Mutating a nanobody against a Streptomyces BIG2 domain-containing protein

The target, a BIG2 domain-containing protein from Streptomyces (possibly a single domain of it): MHDLCVRSGTTVNVVLEPRVKSPWPQPRSSNPMLALVTSSATDSRGVTRVTVRAARTGTVTVTWGSQSAPLFTLRLSVAAYPVQ

The starting nanobody: EVQLVESGGGLVQPGGSLRLSCAASGFTFSKYMMSWVRQAPGKGLEWVATISSSGSYTDYVDSVKGRFTISRDNAKKSLYLQMNSLRAEDTAVYYCAKVSQDSYSSPFDYRGQGTLVTVSS

This is the structural model for those sequences.
């Protein structure tokens, strides 16, 4: 799991290195009202670029893979103010 | 099965306005967040706007904020995009999309042919 704090109204860019055996699956937000996956594309080299719109304050996870065996989990803490 | 039918596109001069509509069927429309996405010639899909299931919350990509308004009518199972102050860079095929509520899936589910908006003098 990887944790990020971000300001509401921003877009988070995630870059995933190619996987050896298979491409990255589609990511899933635990609450699209807080954070919405707005694009996911894999280039010819297998690099996957995902954008996530951090729309509303709260805590949300973006997960690649199944719930029981996640490949990667990003935990977003979305805040209304800049965090110093 | 999910069906989404877009309409209202056309040719318009810069600074002009268009109103896009999307008729939805095959799912309980009022339970889902909905989005507009667009694809400019030779480019990938770009997210444009999203509206909550009740319509109480909206969000927009920065490039259209203040010019575009997303709305919905749950009784008519319809989604709308009012586009004002159109610019050449808004030229694209516009698709309406259901935002998945499945906890295992988050990608936009778009199925229609889209509606072409061309902004040109």
């Amino acid at each position: 799991m990887h944790d990020l704090c971000v300001r509401s109204g921003t877009t988070v860019n995630v870059v995933l290195e190619p996987r050896v055996k298979s491409p990255w699956p589609q990511p899933r937000s635990s609450n699209p009202m807080l954070a919405l996956v707005t694009s996911s594309a894999t280039d010819s080299r297998g690099v996957t670029r995902v954008t996530v719109r951090a729309a509303r304050t709260g805590t949300v996870t973006v997960t690649w893979g199944s719930q029981s065996a996640p490949l990667f989990t990003l935990r977003l803490s979305v805040a209304a103010y800049p965090v110093q | 099965e999910v069906q989404l039918v877009e309409s209202g596109g056309g040719l318009v001069q810069p600074g002009g306005s268009l109103r896009l509509s999307c008729a939805a069927s095959g799912f309980t429309f009022s339970k889902y967040m909905m989005s507009w996405v667009r694809q400019a010639p030779g480019k990938g899909l770009e997210w444009v706007a999203t509206i909550s299931s009740s319509g109480s919350y909206t969000d927009y990509v920065d490039s259209v904020k203040g010019r575009f308004t997303i709305s919905r009518d749950n009784a008519k199972k319809s989604l709308y995009l009012q586009m004002n102050s159109l610019r050449a860079e808004d030229t694209a095929v516009y698709y309406c999309a259901k935002v998945s509520q499945d906890s295992y899936s988050s990608p936009f589910d778009y199925r229609g042919q889209g509606t072409l908006v061309t902004v040109s003098s």

The site combined strand residues of the target, including Thr38 and Arg53, with neighboring loops. Target Arg53 formed salt bridges with binder Asp59 and Asp62 and a hydrogen bond to the backbone of binder Tyr60, with the like-charged binder Lys65 nearby. Binder Trp47 lay against target Thr38 and Arg53. Among the nanobody's binding loops, Met33 in CDR1 met target Pro32 and Met33, and Tyr57 in CDR2 met target Ala55 and Arg56. In CDR3, Tyr104 rested on target Arg28 and Phe108 on target Thr38.

Every structure and binding effect described here was computed, not measured. Each step mutated the incumbent, the best nanobody so far. Numbering is sequential along each chain and follows no antibody scheme.

Step 1, S103E, outperformed the starting design in silico and became the incumbent. Binder Ser103 had only grazed target Arg28, whereas Glu103 lay against it. The longer reach and negative charge of glutamate plausibly suited that arginine, although no salt bridge appeared. The pose also shifted and binder Gln101 gained contact with target Pro32, so some of the benefit may have been indirect.

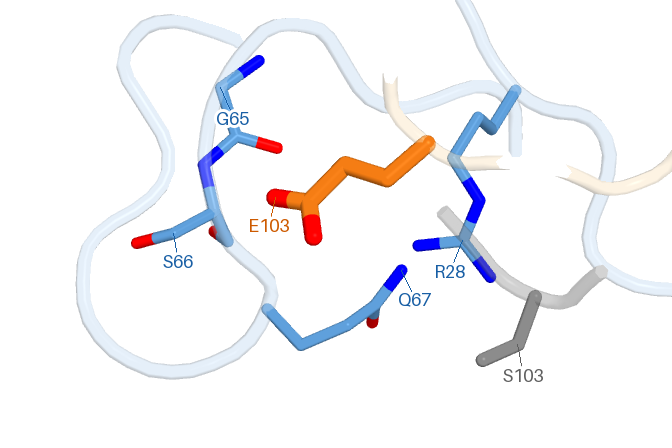
S103E near target Arg28 and Ser66, with the old binder laid onto the new pose, the old side chain gray, the new one orange and target residues blue. Throughout, dashed lines are the polar contacts of just the one model drawn; a bond that most other predictions lack is treated as absent in the text.

Step 2 tried Q101R, which was far less likely to bind, by the model, and was dropped. Binder Gln101 had touched target Pro32 and hydrogen-bonded through its backbone to target Arg28. With arginine there, the nanobody could not be placed reliably. A larger, positive side chain probably fitted poorly so close to a target arginine.

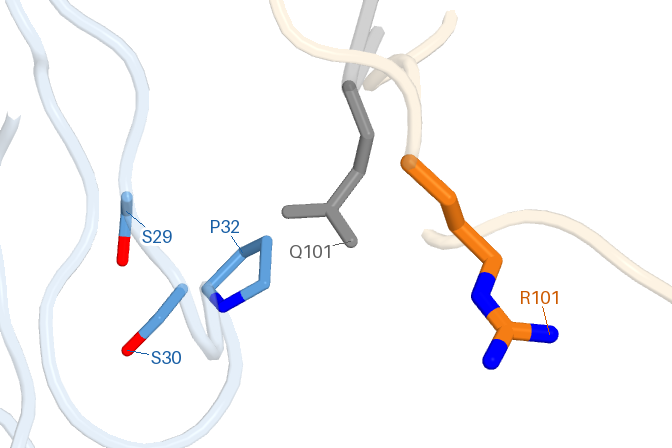
Q101R beside target Ser29, Ser30 and Pro32, with the variant laid onto the earlier pose.

In step 3, Y57F/Q101R/S106A underperformed the incumbent in silico. The nanobody moved, and its positions 57, 101 and 106 lost their respective contacts with target Arg56, with Arg28 and Pro32, and with Gln26. A new contact between binder Phe108 and target Leu36 did not compensate. Given step 2, Q101R was the natural suspect.

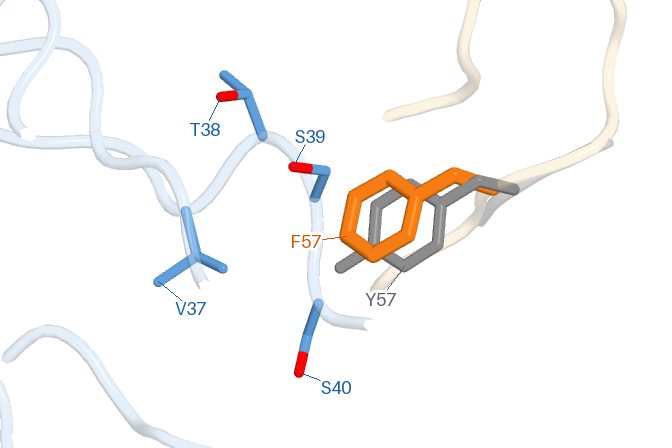
Y57F with target Val37 to Ser40, the old binder laid onto the new pose.

Y57W/S105N/F108Q, in step 4, underperformed by a wide margin in silico. In the incumbent, Tyr57 had leaned on target Arg56, Ser105 had brushed target Gln26 and Phe108 had covered target Thr38. The variant had no dependable pose. Trading a phenyl ring for a polar amide may have removed useful packing, but the effects of the three mutations could not be separated.

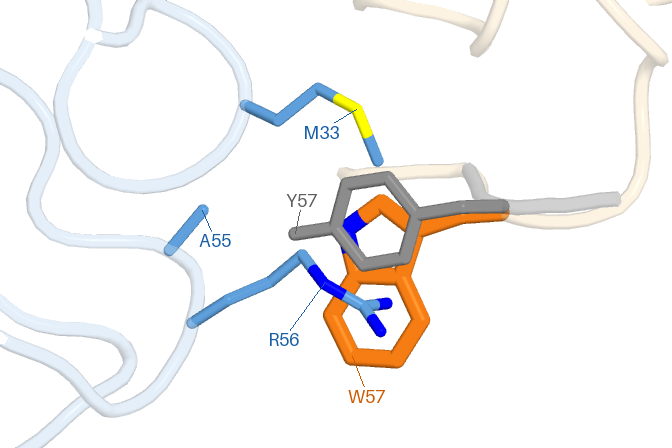
Y57W with target Met33, Ala55 and Arg56.

Step 5 combined Y57G/E103W/F108M and came out about level in silico, so the incumbent stayed. Binder Trp103 spread across target Arg28, Thr63, Gly65, Ser66 and Gln67. Binder Val99 and Pro107 gained contacts with target Pro32 and Gln26, respectively, and binder Gln101 hydrogen-bonded to the backbone of target Ser30. However, Gly57 and Met108 only skimmed the target where the binder's aromatic rings had sat firmly. Gains and losses may have cancelled.

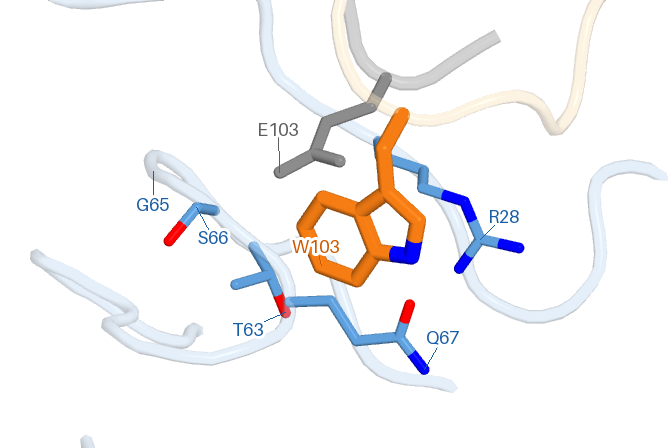
E103W with target Arg28, Thr63 and Gly65 to Gln67.

With V99F/S106M/F108R in step 6, the nanobody was much less likely to bind, by the model. Binder Val99 had contacted target Leu36, Ser106 had lightly touched target Gln26 and Phe108 had met target Thr38, but now no reliable complex emerged. Added bulk, or a charge against a partly nonpolar strand, could have been responsible.

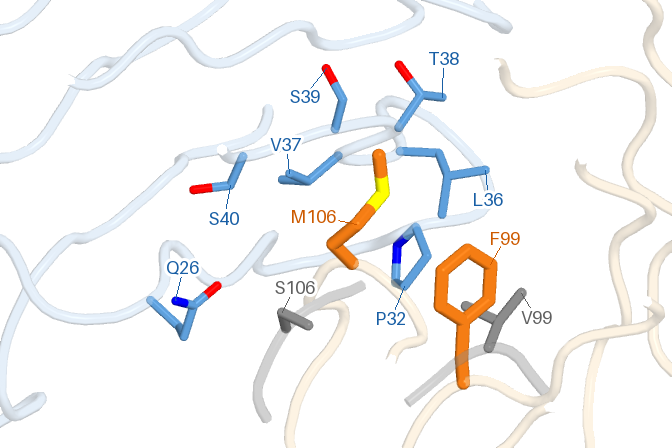
V99F and S106M near target Gln26, Pro32 and Leu36 to Ser40, with the variant laid onto the earlier pose.

Step 7, Y32S/Y57F/S106A, outperformed the incumbent in silico, and all three mutations were carried forward alongside S103E. Binder Phe57 lay against target Ala55 as well as Arg56, the tyrosine's partner. Losing the hydroxyl may have let the ring settle against the small, nonpolar alanine. Binder position 32 had no lasting target contact before or after, and position 106 still just grazed target Gln26. No single mutation could be credited, but the result strengthened the suspicion of Q101R in step 3.

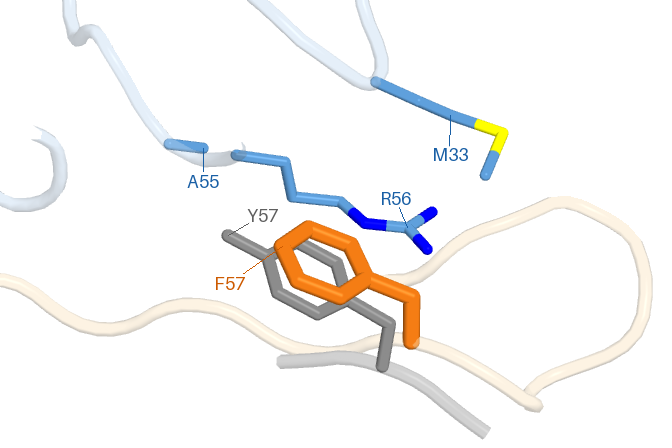
Y57F with target Met33, Ala55 and Arg56.

Step 8 introduced F57M/D102S/F108V, which greatly underperformed the new incumbent in silico. Binder Met57 kept target Arg56 but exchanged target Ala55 for target Met33, while binder position 102 stayed marginal. Binder Val108 still reached target Thr38, but neighboring Pro107 lost it, and binder Trp47 picked up target Leu36. These modest changes did not fully explain so large a drop, though the two flat rings may have fitted better than their replacements.

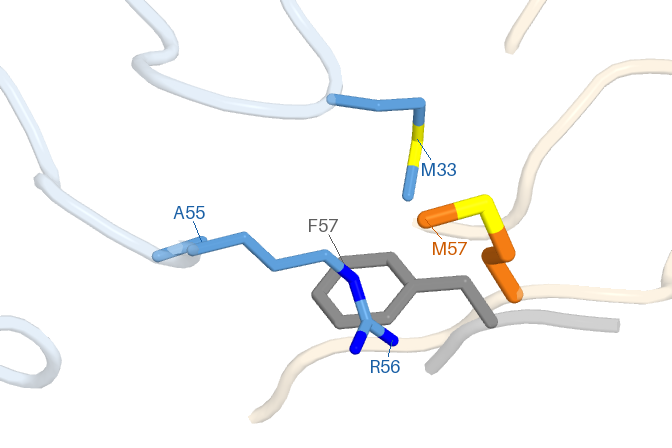
F57M with target Met33, Ala55 and Arg56.

In step 9, F57Y/Q101D/A106S made binding far less likely, by the model. Binder Gln101 had hydrogen-bonded to the backbone of target Ser29 and touched target Pro32. Afterwards, none of the mutated positions held a consistent contact. Since Tyr57 and Ser106 had been tolerated earlier, the shorter, charged Asp101 was the likeliest cause, although it was not tested alone.

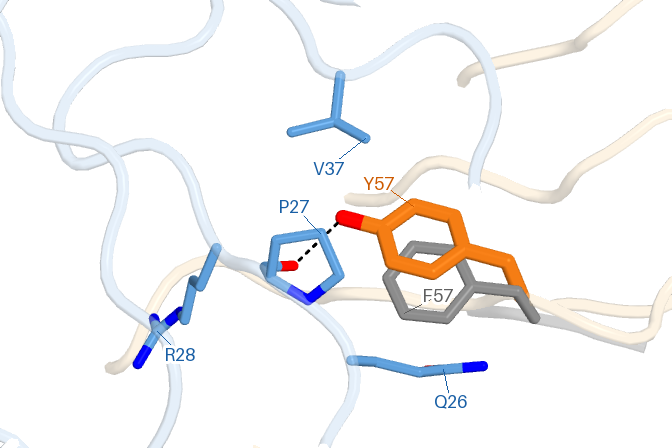
F57Y with target Gln26, Pro27, Arg28 and Val37, the old binder laid onto the new pose.

S105N/D109A, in step 10, was more likely to bind, by the model, and became the incumbent. Binder Asn105 brushed target Gln26 just as serine had, and binder position 109 had no stable contact as either residue. The visible gain was next door, where binder Phe108 added target Leu36. A subtle adjustment of CDR3 was possible, but the mutated residues' own contacts did not explain the improvement.

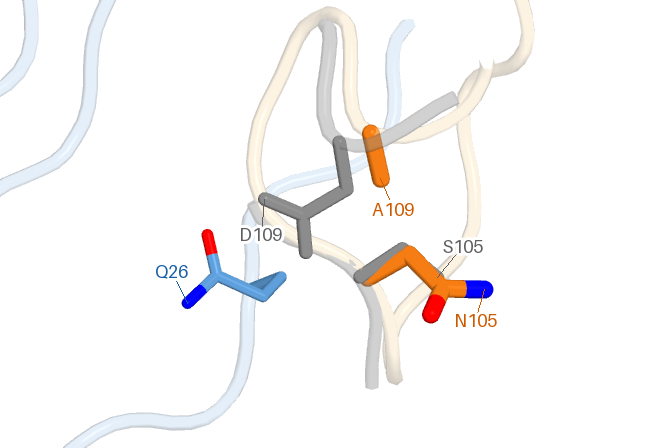
S105N and D109A with target Gln26.

Step 11 tested D102Y/Y104T, and it underperformed heavily in silico. Binder Asp102 had only skirted target Gln26 to Arg28, and binder Tyr104 had grazed target Gln26. Their replacements lost even that. As the pose shifted, binder Ser52 left target Met33 and binder Gln101 lost the hydrogen bond it had by then formed to the backbone of target Val37. One or both of the original residues may have helped shape the loop despite scarcely meeting the target.

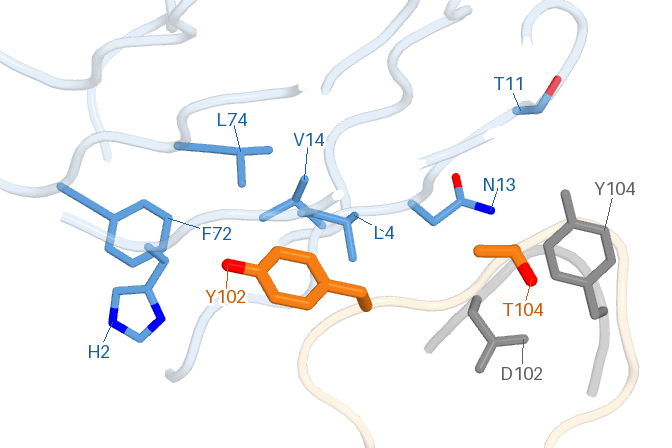
D102Y and Y104T with target His2, Leu4, Asn13 and Phe72, the old binder laid onto the new pose.

Q101E/Y104W/A106S followed in step 12 and was far less likely to bind, by the model. Binder Gln101 had nestled among target Arg28, Ser29, Pro32, Leu36 and Val37, whereas Glu101 made only a backbone hydrogen bond to target Arg28. Glutamate matches glutamine in size but lacks its amide hydrogen-bond donor, which could explain the lost bond to Val37. Binder Glu103 also lost its backbone pairing with target Gln26. Binder Trp104 gained target Pro27, Arg28, Thr63 and Gly65 without rescuing the design.

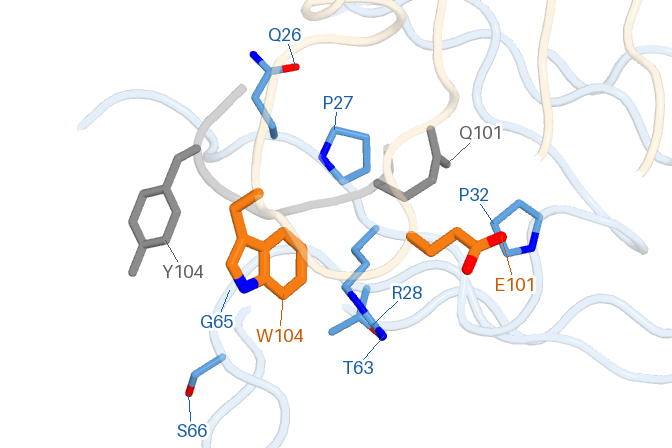
Q101E and Y104W near target Gln26 to Arg28, Pro32 and Thr63, the old binder laid onto the new pose.

Step 13 was the single mutation Q101P, which underperformed the incumbent by a large margin in silico. In a shifted pose, binder Pro101 touched target Pro32 and made a backbone hydrogen bond to target Arg28, but no longer reached target Ser29, Leu36 or Val37. Binder Val99 gained target Leu36, while binder Glu103 again lost its bond to target Gln26. This isolated position 101 and suggested that glutamine's reach and amide mattered, though proline may also have distorted the loop.

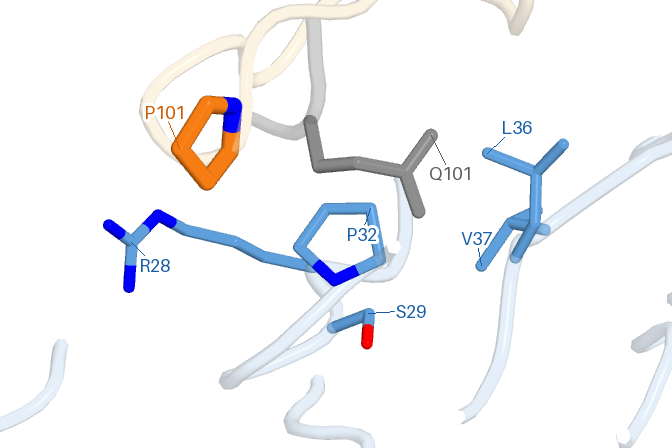
Q101P among target Arg28, Ser29, Pro32, Leu36 and Val37.

In step 14, F57Y/E103S/A106S restored three starting residues and was less likely to bind, by the model. Binder Tyr57 kept the ring's contacts and even added a hydrogen bond to the backbone of target Ala55. However, binder Ser103 lacked the backbone-to-backbone bond with target Gln26, and binder Phe108 lost target Leu36. The cost therefore seemed to lie in CDR3, where a side chain can influence a backbone bond by changing how the loop sits.

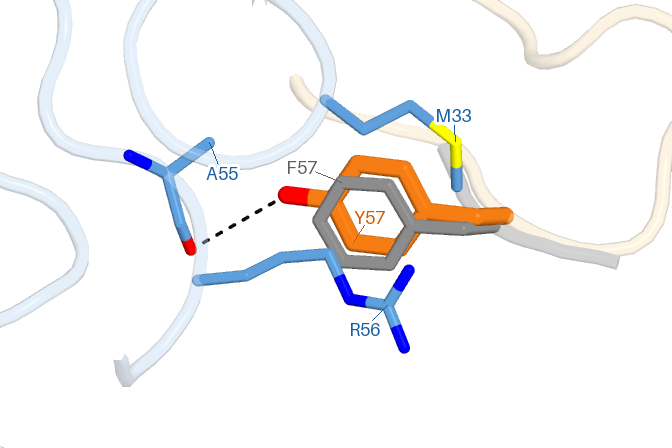
F57Y with target Met33, Ala55 and Arg56.

Step 15, E103R/Y104W/F108L, strongly underperformed in silico. Binder Arg103 gave up the bond to target Gln26 and only grazed target Arg28, while binder Trp104 and Leu108 found no steady partner. Binder Gln101 also parted from target Val37, and binder Pro107 from target Thr38. Repulsion between the arginines and loss of the ring at 108 were both plausible contributors.

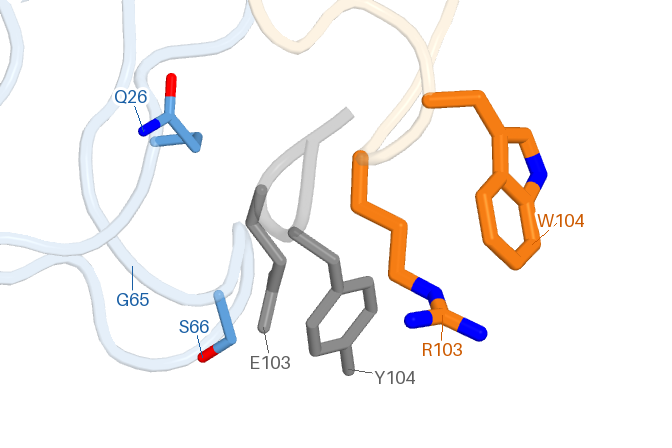
E103R and Y104W with target Gln26, Gly65 and Ser66.

V99A/N105D, in step 16, left the nanobody much less likely to bind, by the model. Binder Val99 had made only glancing contact with target Pro32 and Leu36, as had binder Asn105 with target Gln26, yet the variant could not be placed with confidence. Such light contacts did not account for the result.

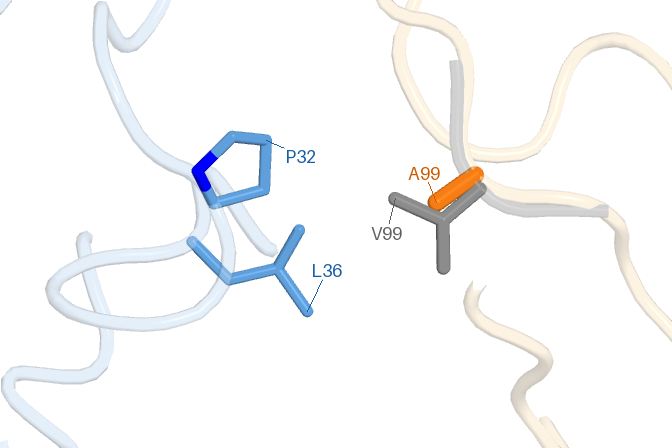
V99A near target Pro32 and Leu36, with the variant laid onto the earlier pose.

Step 17 made Y104I/P107A, which underperformed the incumbent sharply in silico. Binder Pro107 had lain along the target strand from Val37 to Ser40, whereas alanine merely brushed target Gln26 and Val37. Binder Ile104 had no lasting contact. Binder Gln101 lost target Val37 and binder Phe108 lost target Leu36, although binder Val99 gained the latter. Proline's rigid ring may have both covered the strand and positioned its neighbors, but Y104I could have shared the blame.

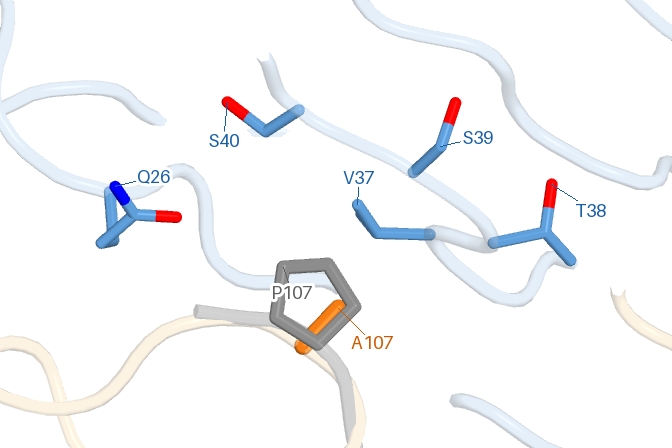
P107A with target Gln26 and Val37 to Ser40.

The best design overall was the incumbent from step 10, carrying Y32S/Y57F/S103E/S105N/S106A/D109A. It far outperformed the starting nanobody in silico, and its interface was predicted with confidence.

Its sequence: EVQLVESGGGLVQPGGSLRLSCAASGFTFSKSMMSWVRQAPGKGLEWVATISSSGSFTDYVDSVKGRFTISRDNAKKSLYLQMNSLRAEDTAVYYCAKVSQDEYNAPFAYRGQGTLVTVSS

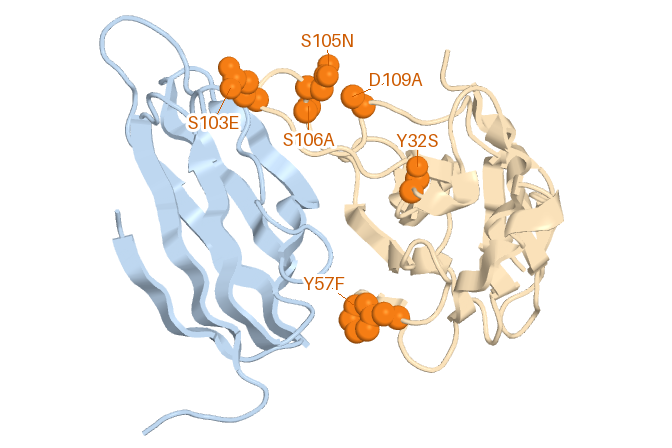
The whole final complex, with the target pale blue, the binder pale orange and the side chains that differ from the start as orange spheres.

The predictions favored a binder whose CDR3 fitted closely against the target strand from Leu36 to Ser40 and the loop before it. That meant glutamine at binder position 101, hydrogen-bonded to the backbone of target Val37, with proline at 107 along the strand and phenylalanine at 108 over target Leu36 and Thr38. They also favored glutamate over serine at binder position 103, its backbone paired with target Gln26, and an aromatic ring at 57, phenylalanine in the best design, against target Ala55 and Arg56. Single mutations supported the choices at 101 and 103, while the others rested on combinations. Binder Trp47, Asp59 and Asp62 around target Arg53, and binder Met33 against target Pro32 and Met33, also carried the modelled interface but were never varied.

The predictions disfavored every design that replaced binder Gln101, whether with arginine, an acid or proline. They also disfavored combinations that put arginine at 103 or 108, removed Pro107, or changed Val99, Asp102 or Tyr104 of the binder, however lightly those three touched the target. Broader tryptophan contacts or an extra hydrogen bond brought no predicted net gain when existing contacts were lost at the same time.